The target is an Spx/MgsR family transcriptional regulator: MLKVYGIKNCNSMKKAFDLLNELGLQYEFHDYKKQGIDAESVKKWLDEKGADLILNKKGTTWKKLSEQEQQHALASEENLIETLVNHTSMIKRPVITDGTVKVVGFDEAQIRALK

The starting antibody Fv, numbered sequentially along each chain: VH: EVQLLESGGRLVQPGGSLTLSCAASGFIVSLIPMSWLRQAPGKGLEWVSGINPEDGTTYYAASVKGRFTISRDNSKNTLYLQMNSLTADDTAVYYCAKLIRENGKLGGLTYWGQGTLVTVSS VL: DIQMTQSPSTLSASVGDRVNITCRASQSISNYLAWYQQKPGKAPKFLMYKASTLHTGVPSRFSGSGSGTEFTLTISSLQPDDFATYYCQHSYDPFFTFGQGTKVEIK

A model of the two together, with the target as the first chain:
């Protein structure tokens, strides 16, 4: 069973849902706004894919941080996990898993490969 | 490492005002849920106020709502508690604390400062 | 507000004893409960959250159990360092409340 993590009102999420439905893939949606995220999941994602893939540096939430705040968040995995758990908008969306992370962000080719 | 240092506690007269400060190191106040707590001499712990880092929403215990204001200064990495209309019931050691969050819920007050004493007496 | 009631208020015990402290909530709080240890003149020390998840560095002789309205802190073999006052606290909503405390004293 695929799990899709993100929020409902986002262009990347709409594209991902539309493509998953087109492909006939079944999935469970995890809504960050309703359910948050736990540190264990974020740690697993960072261990599997790395901060460059998981962290949404292009979003306004990350860009509002001072250079010192950004440096602190990136200084260790523990700091980054804590930052992301408290600011889920800084996590790229969607994150799609099936036991392990399969897709980070909208990527049509990677989503089609889930079939 | 994580350190929290409260300051500003002193003797004040009833009806007076006071601002407490909590200087933080080892983490960034603007990114983390924070709270103020207090403990009257010989009494138990009482939560006073909290702030959600994500949207800035503030929360207050009924005993202080309308009189106290929690705020932060991100350039100084400092949390504040502005206390107005003080009464003898506000006499306590005041602590600031860092919270853990998991699955959107606040979990616990993981690190505490040493506390600062506020005495409200004529 | 959610009220938290601890029992007993005071507990006398010897080193090596198994100690149980109970915390009851006025409504269900699922597992959103934390425990703290406090010694005189010191700030509280965080022990665990989610009823049973130990904070880093807390000795394994401390354990927690329960959900809903009733929770227990257990110290499996009391050590000299464990004589202190213990507080429970709910985090079910943003308006936290603490139990009144349980003082663990030397018998």
């Amino acid at each position: 069973m695929l799990k899709v993590y993100g929020i409902k009102n986002c262009n990347s999420m709409k594209k991902a849902f539309d493509l998953l439905n087109e492909l006939g893939l079944q999935y469970e949606f995890h809504d960050y706004k309703k359910q948050g995220i736990d540190a264990e999941s974020v740690k697993k994602w960072l261990d599997e894919k790395g901060a460059d893939l998981i962290l949404n540096k292009k979003g306004t939430t990350w860009k509002k941080l001072s250079e010192q705040e950004q440096q602190h968040a990136l200084a260790s995995e523990e700091n980054l996990i804590e930052t992301l758990v408290n600011h889920t908008s800084m996590i790229k969306r969607p994150v799609i898993t099936d036991g392990t992370v399969k897709v980070v962000g909208f990527d049509e080719a990677q989503i089609r490969a889930l079939k | 490492e994580v350190q929290l240092l409260e300051s500003g506690g002193r003797l004040v007269q009833p009806g007076g005002s006071l601002t407490l400060s909590c200087a933080a190191s080892g983490f960034i106040v603007s990114l983390i849920p924070m709270s103020w707590l207090r403990q009257a001499p010989g009494k138990g712990l009482e939560w006073v106020s909290g702030i959600n880092p994500e949207d800035g929403t503030t929360y207050y215990a009924a005993s202080v709502k309308g009189r106290f204001t929690i705020s932060r200064d991100n350039s100084k990495n400092t949390l504040y508690l502005q206390m107005n209309s003080l009464t003898a019931d506000d006499t306590a050691v005041y602590y600031c604390a860092k919270l853990i969050r998991e699955n959107g819920k606040l979990g616990g007050l993981t690190y505490w400062g040493q506390g600062t004493l506020v005495t409200v007496s004529s | 507000d959610i009220q938290m009631t601890q029992s007993p208020s005071t507990l006398s015990a010897s080193v090596g004893d198994r100690v149980n402290i109970t915390c009851r909530a006025s409504q269900s709080i699922s597992n959103y409960l934390a425990w703290y240890q406090q010694k005189p003149g010191k700030a509280p020390k965080f022990l665990m959250y989610k009823a049973s998840t130990l904070h880093t560095g807390v000795p394994s002789r401390f354990s927690g159990s329960g959900s809903g309205t009733e929770f227990t802190l257990t110290i499996s073999s009391l050590q000299p360092d464990d004589f202190a006052t213990y507080y429970c606290q709910h985090s079910y909503d943003p308006f936290f409340t603490f139990g009144q405390g349980t003082k663990v004293e030397i018998k």

All structures and binding outcomes here come from computation, and none has been measured.

Heavy Ile32, in CDR-H1, rests against Glu82 on a target helix. True or false: the I32K variant would outperform the parent sequence, meaning the best design so far. False, it is predicted to bind far worse and is dropped. No reliable bound structure emerges. Although lysine complements glutamate's charge, it may be too long or polar for this spot.

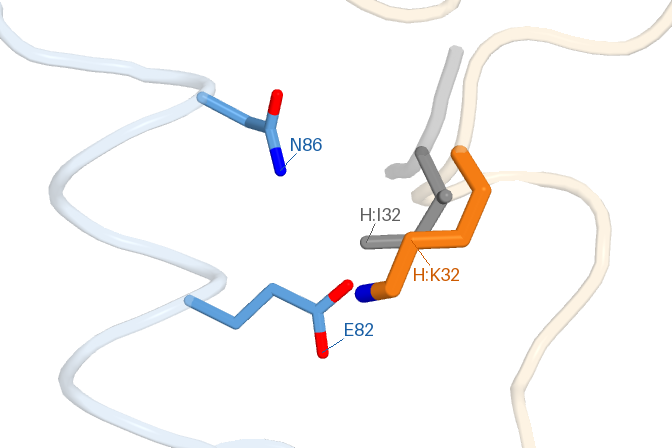
Heavy I32K near target Glu82 and Asn86, with the old side chain gray, the new one orange and target residues blue. The close-ups each come from a single predicted structure, whose polar contacts are dashed; the discussion ignores those that don't recur across predictions.

Heavy Pro53, in CDR-H2, lies against the target's loop residue His87. Should the P53Y variant bind worse than the parent sequence? Yes, it is predicted to, and proline stays. Tyrosine still meets His87, so the contacts leave the decline unexplained; proline's rigidity may help shape the binder's loop.

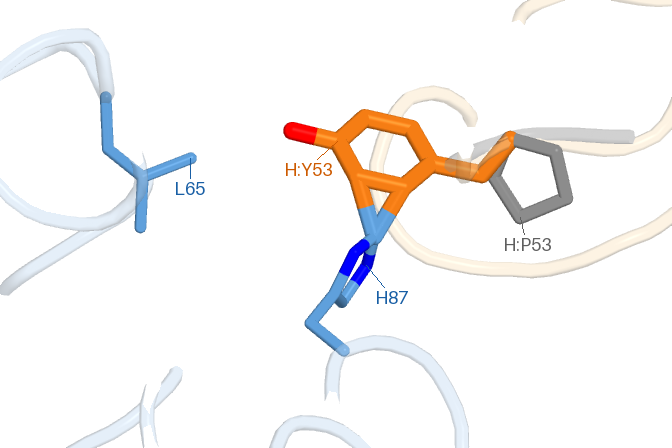
Heavy P53Y with target Leu65 and His87.

Heavy Ile28, in CDR-H1, contacts Glu69 and His72 on a target helix. Were the binder to carry I28F, how would it fare? Likely better, and this variant becomes the parent sequence. Phenylalanine keeps both contacts and reaches target Gln68, so its broad ring probably covers the helix more fully. Heavy Ser30 and Glu54 also gain hydrogen bonds, while heavy Asn103 loses one.

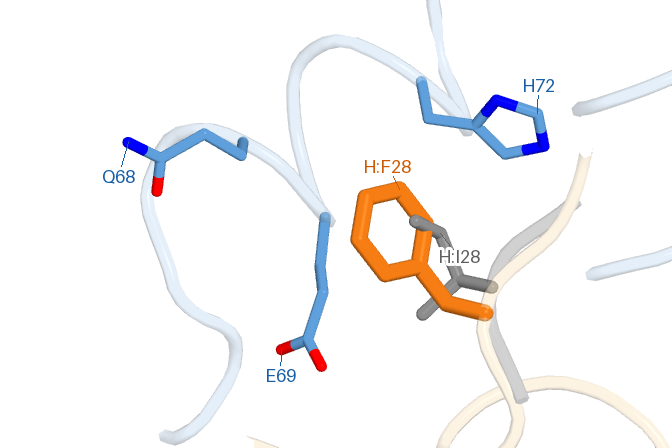
Heavy I28F with target Gln68, Glu69 and His72.

In CDR-H3, heavy Lys98 forms a salt bridge with target Glu82, while heavy Ile100 has no lasting target contact. Is a variant with K98Y and I100L a stronger binder? No, it is predicted to be weaker, and neither replacement is kept. Tyrosine touches and hydrogen-bonds to Glu82, while leucine stays unengaged. Losing the charge pair is a plausible cause, though the two replacements cannot be separated.

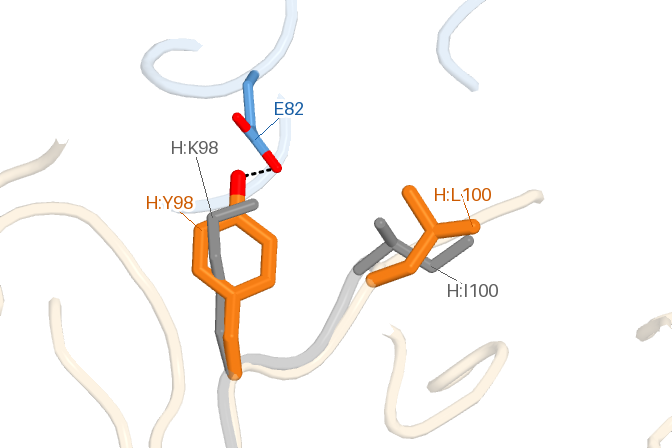
Heavy K98Y and I100L, with target Glu82.

Heavy Pro53 still contacts target His87 now that heavy Phe28 is present. Does P53Y represent an improvement in this setting? No, it is a large predicted regression, and proline remains. Tyrosine touches target Asn86 and His87 and hydrogen-bonds to Asn86, but heavy Ser30, Leu31 and Pro33 each lose a contact. The bulky ring may unsettle neighboring CDR-H1.

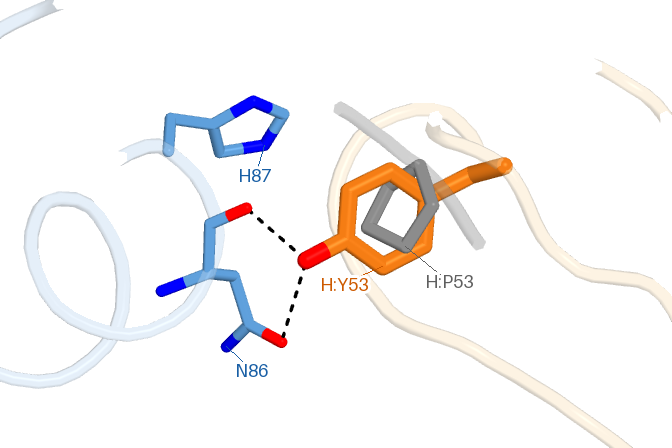
Heavy P53Y with target Asn86 and His87.

Heavy Phe28 spans target Gln68, Glu69 and His72. Would F28V count as an affinity-maturing replacement? No, it erodes predicted affinity, so phenylalanine stays. Valine retains Glu69 and His72 but misses Gln68, as isoleucine does. Both comparisons suggest that this patch rewards a larger surface.

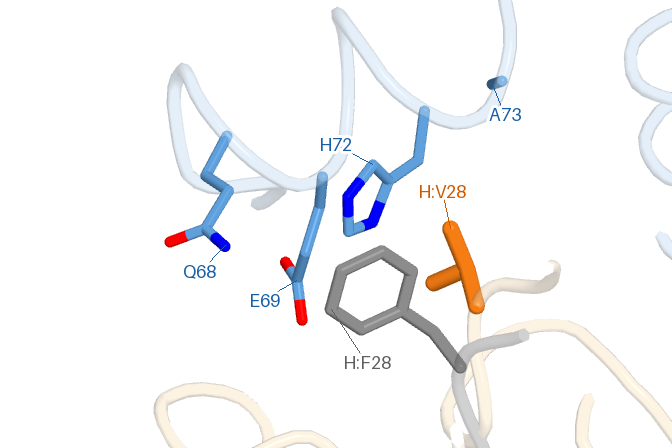
Heavy F28V with target Gln68, Glu69, His72 and Ala73.

Heavy Ile32 continues to sit against target Glu82. True or false: the I32V variant would outperform the parent sequence. True, it is predicted to bind better and becomes the new parent. Valine preserves the contact with one carbon fewer, which may ease a tight fit. Elsewhere, heavy Glu54 gains a hydrogen bond to target Ser89, and heavy Leu31 loses its bond to target His87.

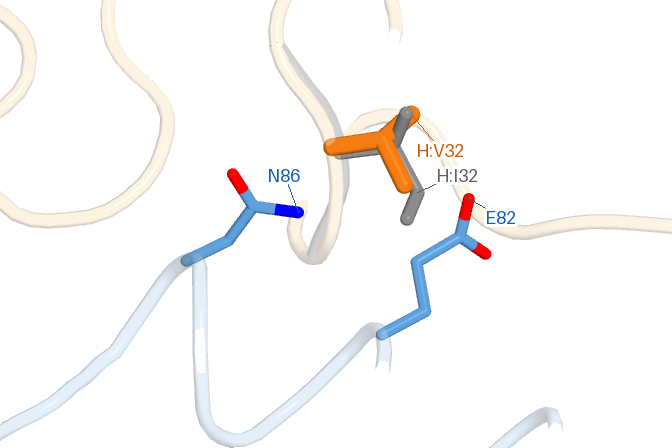
Heavy I32V with target Glu82 and Asn86.

Heavy Glu54, in CDR-H2, touches target His87 and hydrogen-bonds to the backbone of target Thr88 and Ser89, as well as the Ser89 side chain. Should the E54Y variant bind worse? Yes, worse binding is expected, and glutamate is retained. Tyrosine lies against target Thr61 and His87 but makes none of those bonds. A carboxylate probably suits this polar helical segment better than a ring.

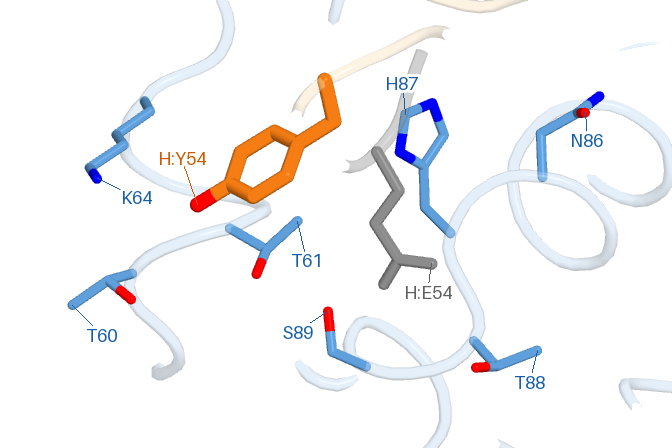
Heavy E54Y with nearby target residues, including Thr61, His87, Thr88 and Ser89.

In CDR-H3, heavy Gly104 grazes target Gln35, Gly36 and Ile37, and heavy Gly107 makes no consistent target contact. Were the binder to carry G104N and G107L, how would it fare? Likely better, and both enter the parent sequence. Asparagine hydrogen-bonds to the backbone of target Lys33 and Lys34 and rests on Gln35 and Gly36, while leucine remains out of steady contact. The new bonds may help, as may a stiffer loop with fewer glycines, but neither replacement can take sole credit. Heavy Arg101 meanwhile loses its hydrogen bond to target Asn86.

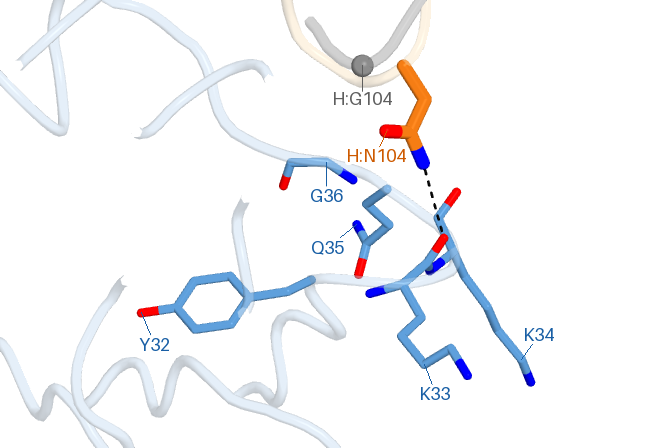
Heavy G104N with target Tyr32, Lys33, Lys34, Gln35 and Gly36.

Heavy Arg101, in CDR-H3, now only brushes target Val85 and Asn86. Is the R101E variant a stronger binder? No, it is predicted to be far weaker and is discarded. The complex cannot be modelled with confidence. Such faint contacts do not explain the loss, but a negative charge may be unwelcome on a target face bearing Asp38 and Glu82.

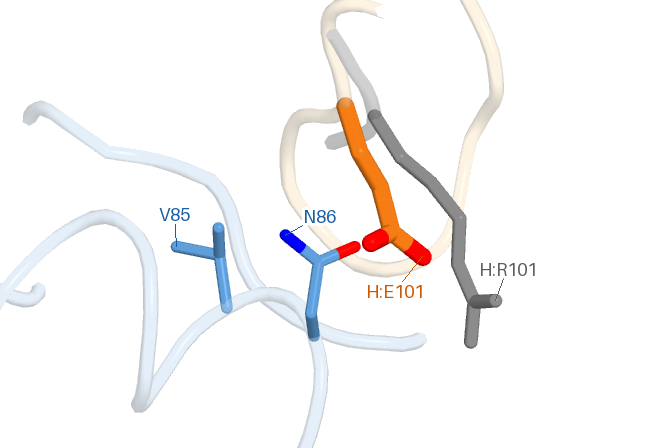
Heavy R101E laid onto the earlier design's pose, with target Val85 and Asn86.

Heavy Lys98 pairs with target Glu82, and heavy Arg101 skims target Val85 and Asn86. Does combining K98N and R101H represent an improvement? No, the prediction is a large regression, so both are left out. No dependable binding arrangement is found. Removing the salt bridge and much of the positive charge of CDR-H3 may be responsible, though each replacement's share is unknown.

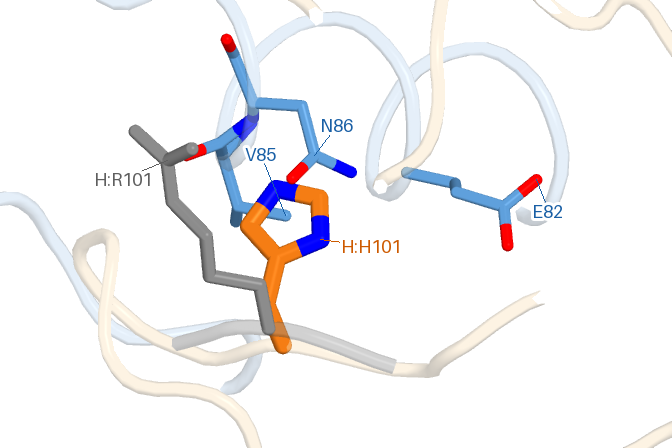
Heavy R101H laid onto the earlier design's pose, with target Glu82, Val85 and Asn86.

Heavy Asn103, in CDR-H3, shares a backbone-to-backbone hydrogen bond with target Ile37, and both touches target Asp38 and bonds to its backbone. Would N103G mature affinity? No, predicted affinity stays about flat, and the parent sequence is unchanged. Glycine keeps the Ile37 bond, which needs no side chain. The Asp38 contacts disappear, perhaps offset by new hydrogen bonds from heavy Arg101 and Asn104.

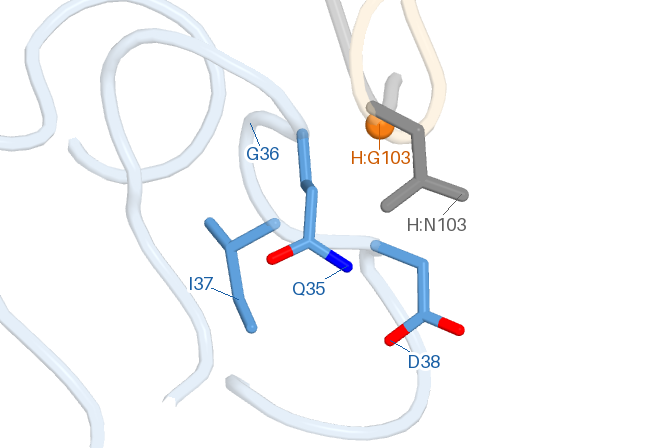
Heavy N103G with target Gln35, Gly36, Ile37 and Asp38.

Heavy Pro33, in CDR-H1, sits against target Asn86. True or false: the P33S variant would outperform the parent sequence. False, the two are predicted to roughly tie, and proline is kept. Serine hydrogen-bonds to Asn86 through both backbone and side chain. These bonds may merely make up for the lost packing and the cost of shedding water.

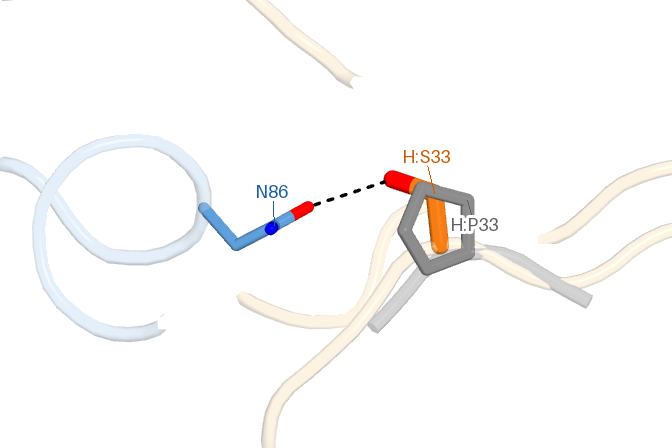
Heavy P33S with target Asn86.

In CDR-H1, heavy Phe27 makes marginal contact with target His72, and heavy Val32 leans on target Glu82. Should a variant with F27Y and V32L bind worse? Yes, it is expected to, and it is set aside. Each new residue makes the same contact as its predecessor, offering no explanation. Crowding by leucine would fit the other results at heavy position 32, but tyrosine could also contribute.

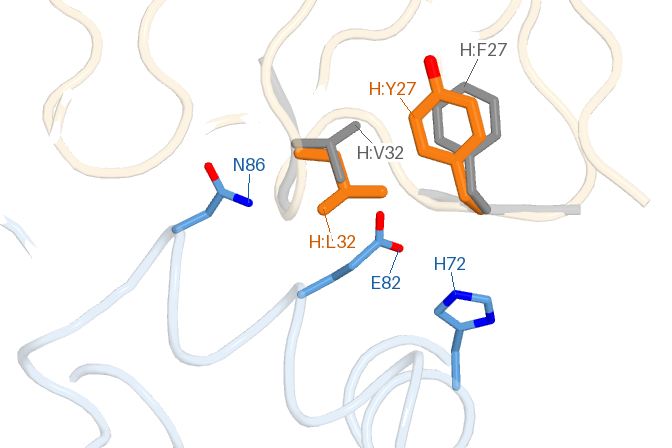
Heavy V32L and F27Y with target His72, Glu82 and Asn86.

Heavy Leu31, in CDR-H1, meets the target's loop residue Leu65. Were the binder to carry L31V, how would it fare? Likely on par with the parent sequence, which stays in place. Valine touches target Thr83 instead and forms a backbone hydrogen bond to target His87, while heavy Pro33 and Pro53 lose contact with target Asn86. The gains and losses appear to balance.

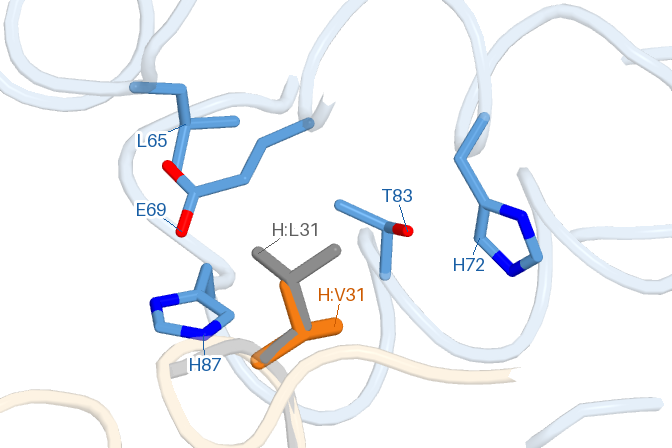
Heavy L31V with target Leu65, Glu69, His72, Thr83 and His87.

Heavy Gly26, in CDR-H1, scarcely reaches target His72. Is the G26K variant a stronger binder? No, it is predicted to be about equivalent and is not adopted. Lysine makes the same faint contact, suggesting that it sits too far out to matter.

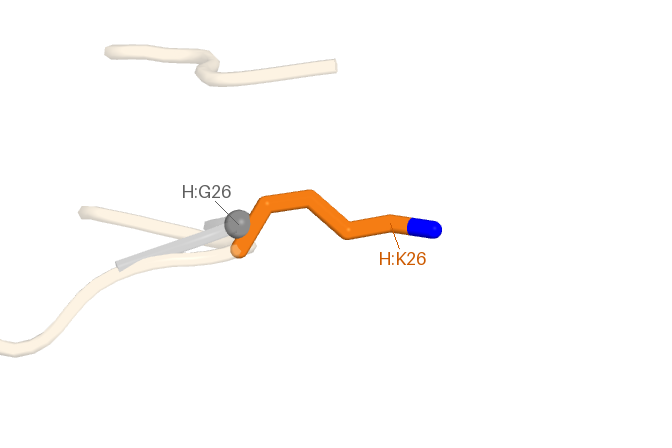
Heavy G26K, with no target residue close enough to be drawn.

The best design overall carries heavy I28F, I32V, G104N and G107L, with the light chain unchanged. It is predicted to bind far better than the starting antibody, through a confidently modelled interface.

Its sequence is: VH: EVQLLESGGRLVQPGGSLTLSCAASGFFVSLVPMSWLRQAPGKGLEWVSGINPEDGTTYYAASVKGRFTISRDNSKNTLYLQMNSLTADDTAVYYCAKLIRENNKLLGLTYWGQGTLVTVSS VL: DIQMTQSPSTLSASVGDRVNITCRASQSISNYLAWYQQKPGKAPKFLMYKASTLHTGVPSRFSGSGSGTEFTLTISSLQPDDFATYYCQHSYDPFFTFGQGTKVEIK

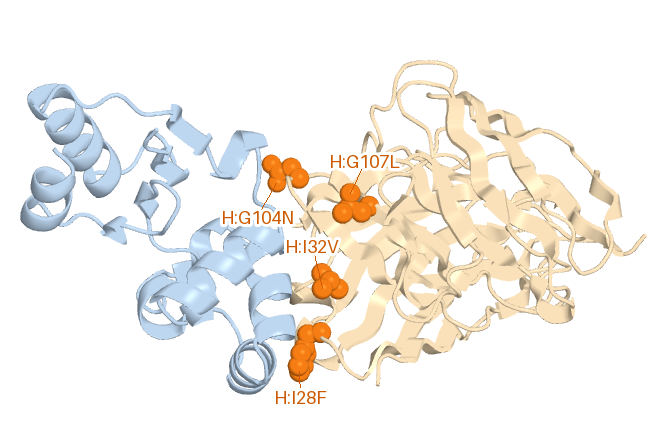
The whole final complex, with the target pale blue, the binder pale orange and side chains that differ from the start shown as orange spheres.

Against this target, the predictions favor an interface carried by the heavy chain's three CDRs. They prefer an aromatic ring at heavy 28 across target Gln68, Glu69 and His72, and a small valine at heavy 32 beside target Glu82. Proline at heavy 53 and a hydrogen-bonding glutamate at heavy 54 suit target Asn86 through Ser89. In CDR-H3, they favor keeping Lys98 paired with target Glu82 and retaining Arg101. Heavy Asn103 and Asn104 engage the target backbone between Lys33 and Asp38, with the benefit of Asn104 seen only alongside heavy Leu107.

Heavy positions 26, 31, 33 and 103 tolerate the replacements tried, without predicted gain. The predictions disfavor smaller aliphatic residues at heavy 28, longer side chains at heavy 32, tyrosine at heavy 53 or 54, and loss of positive charge from CDR-H3.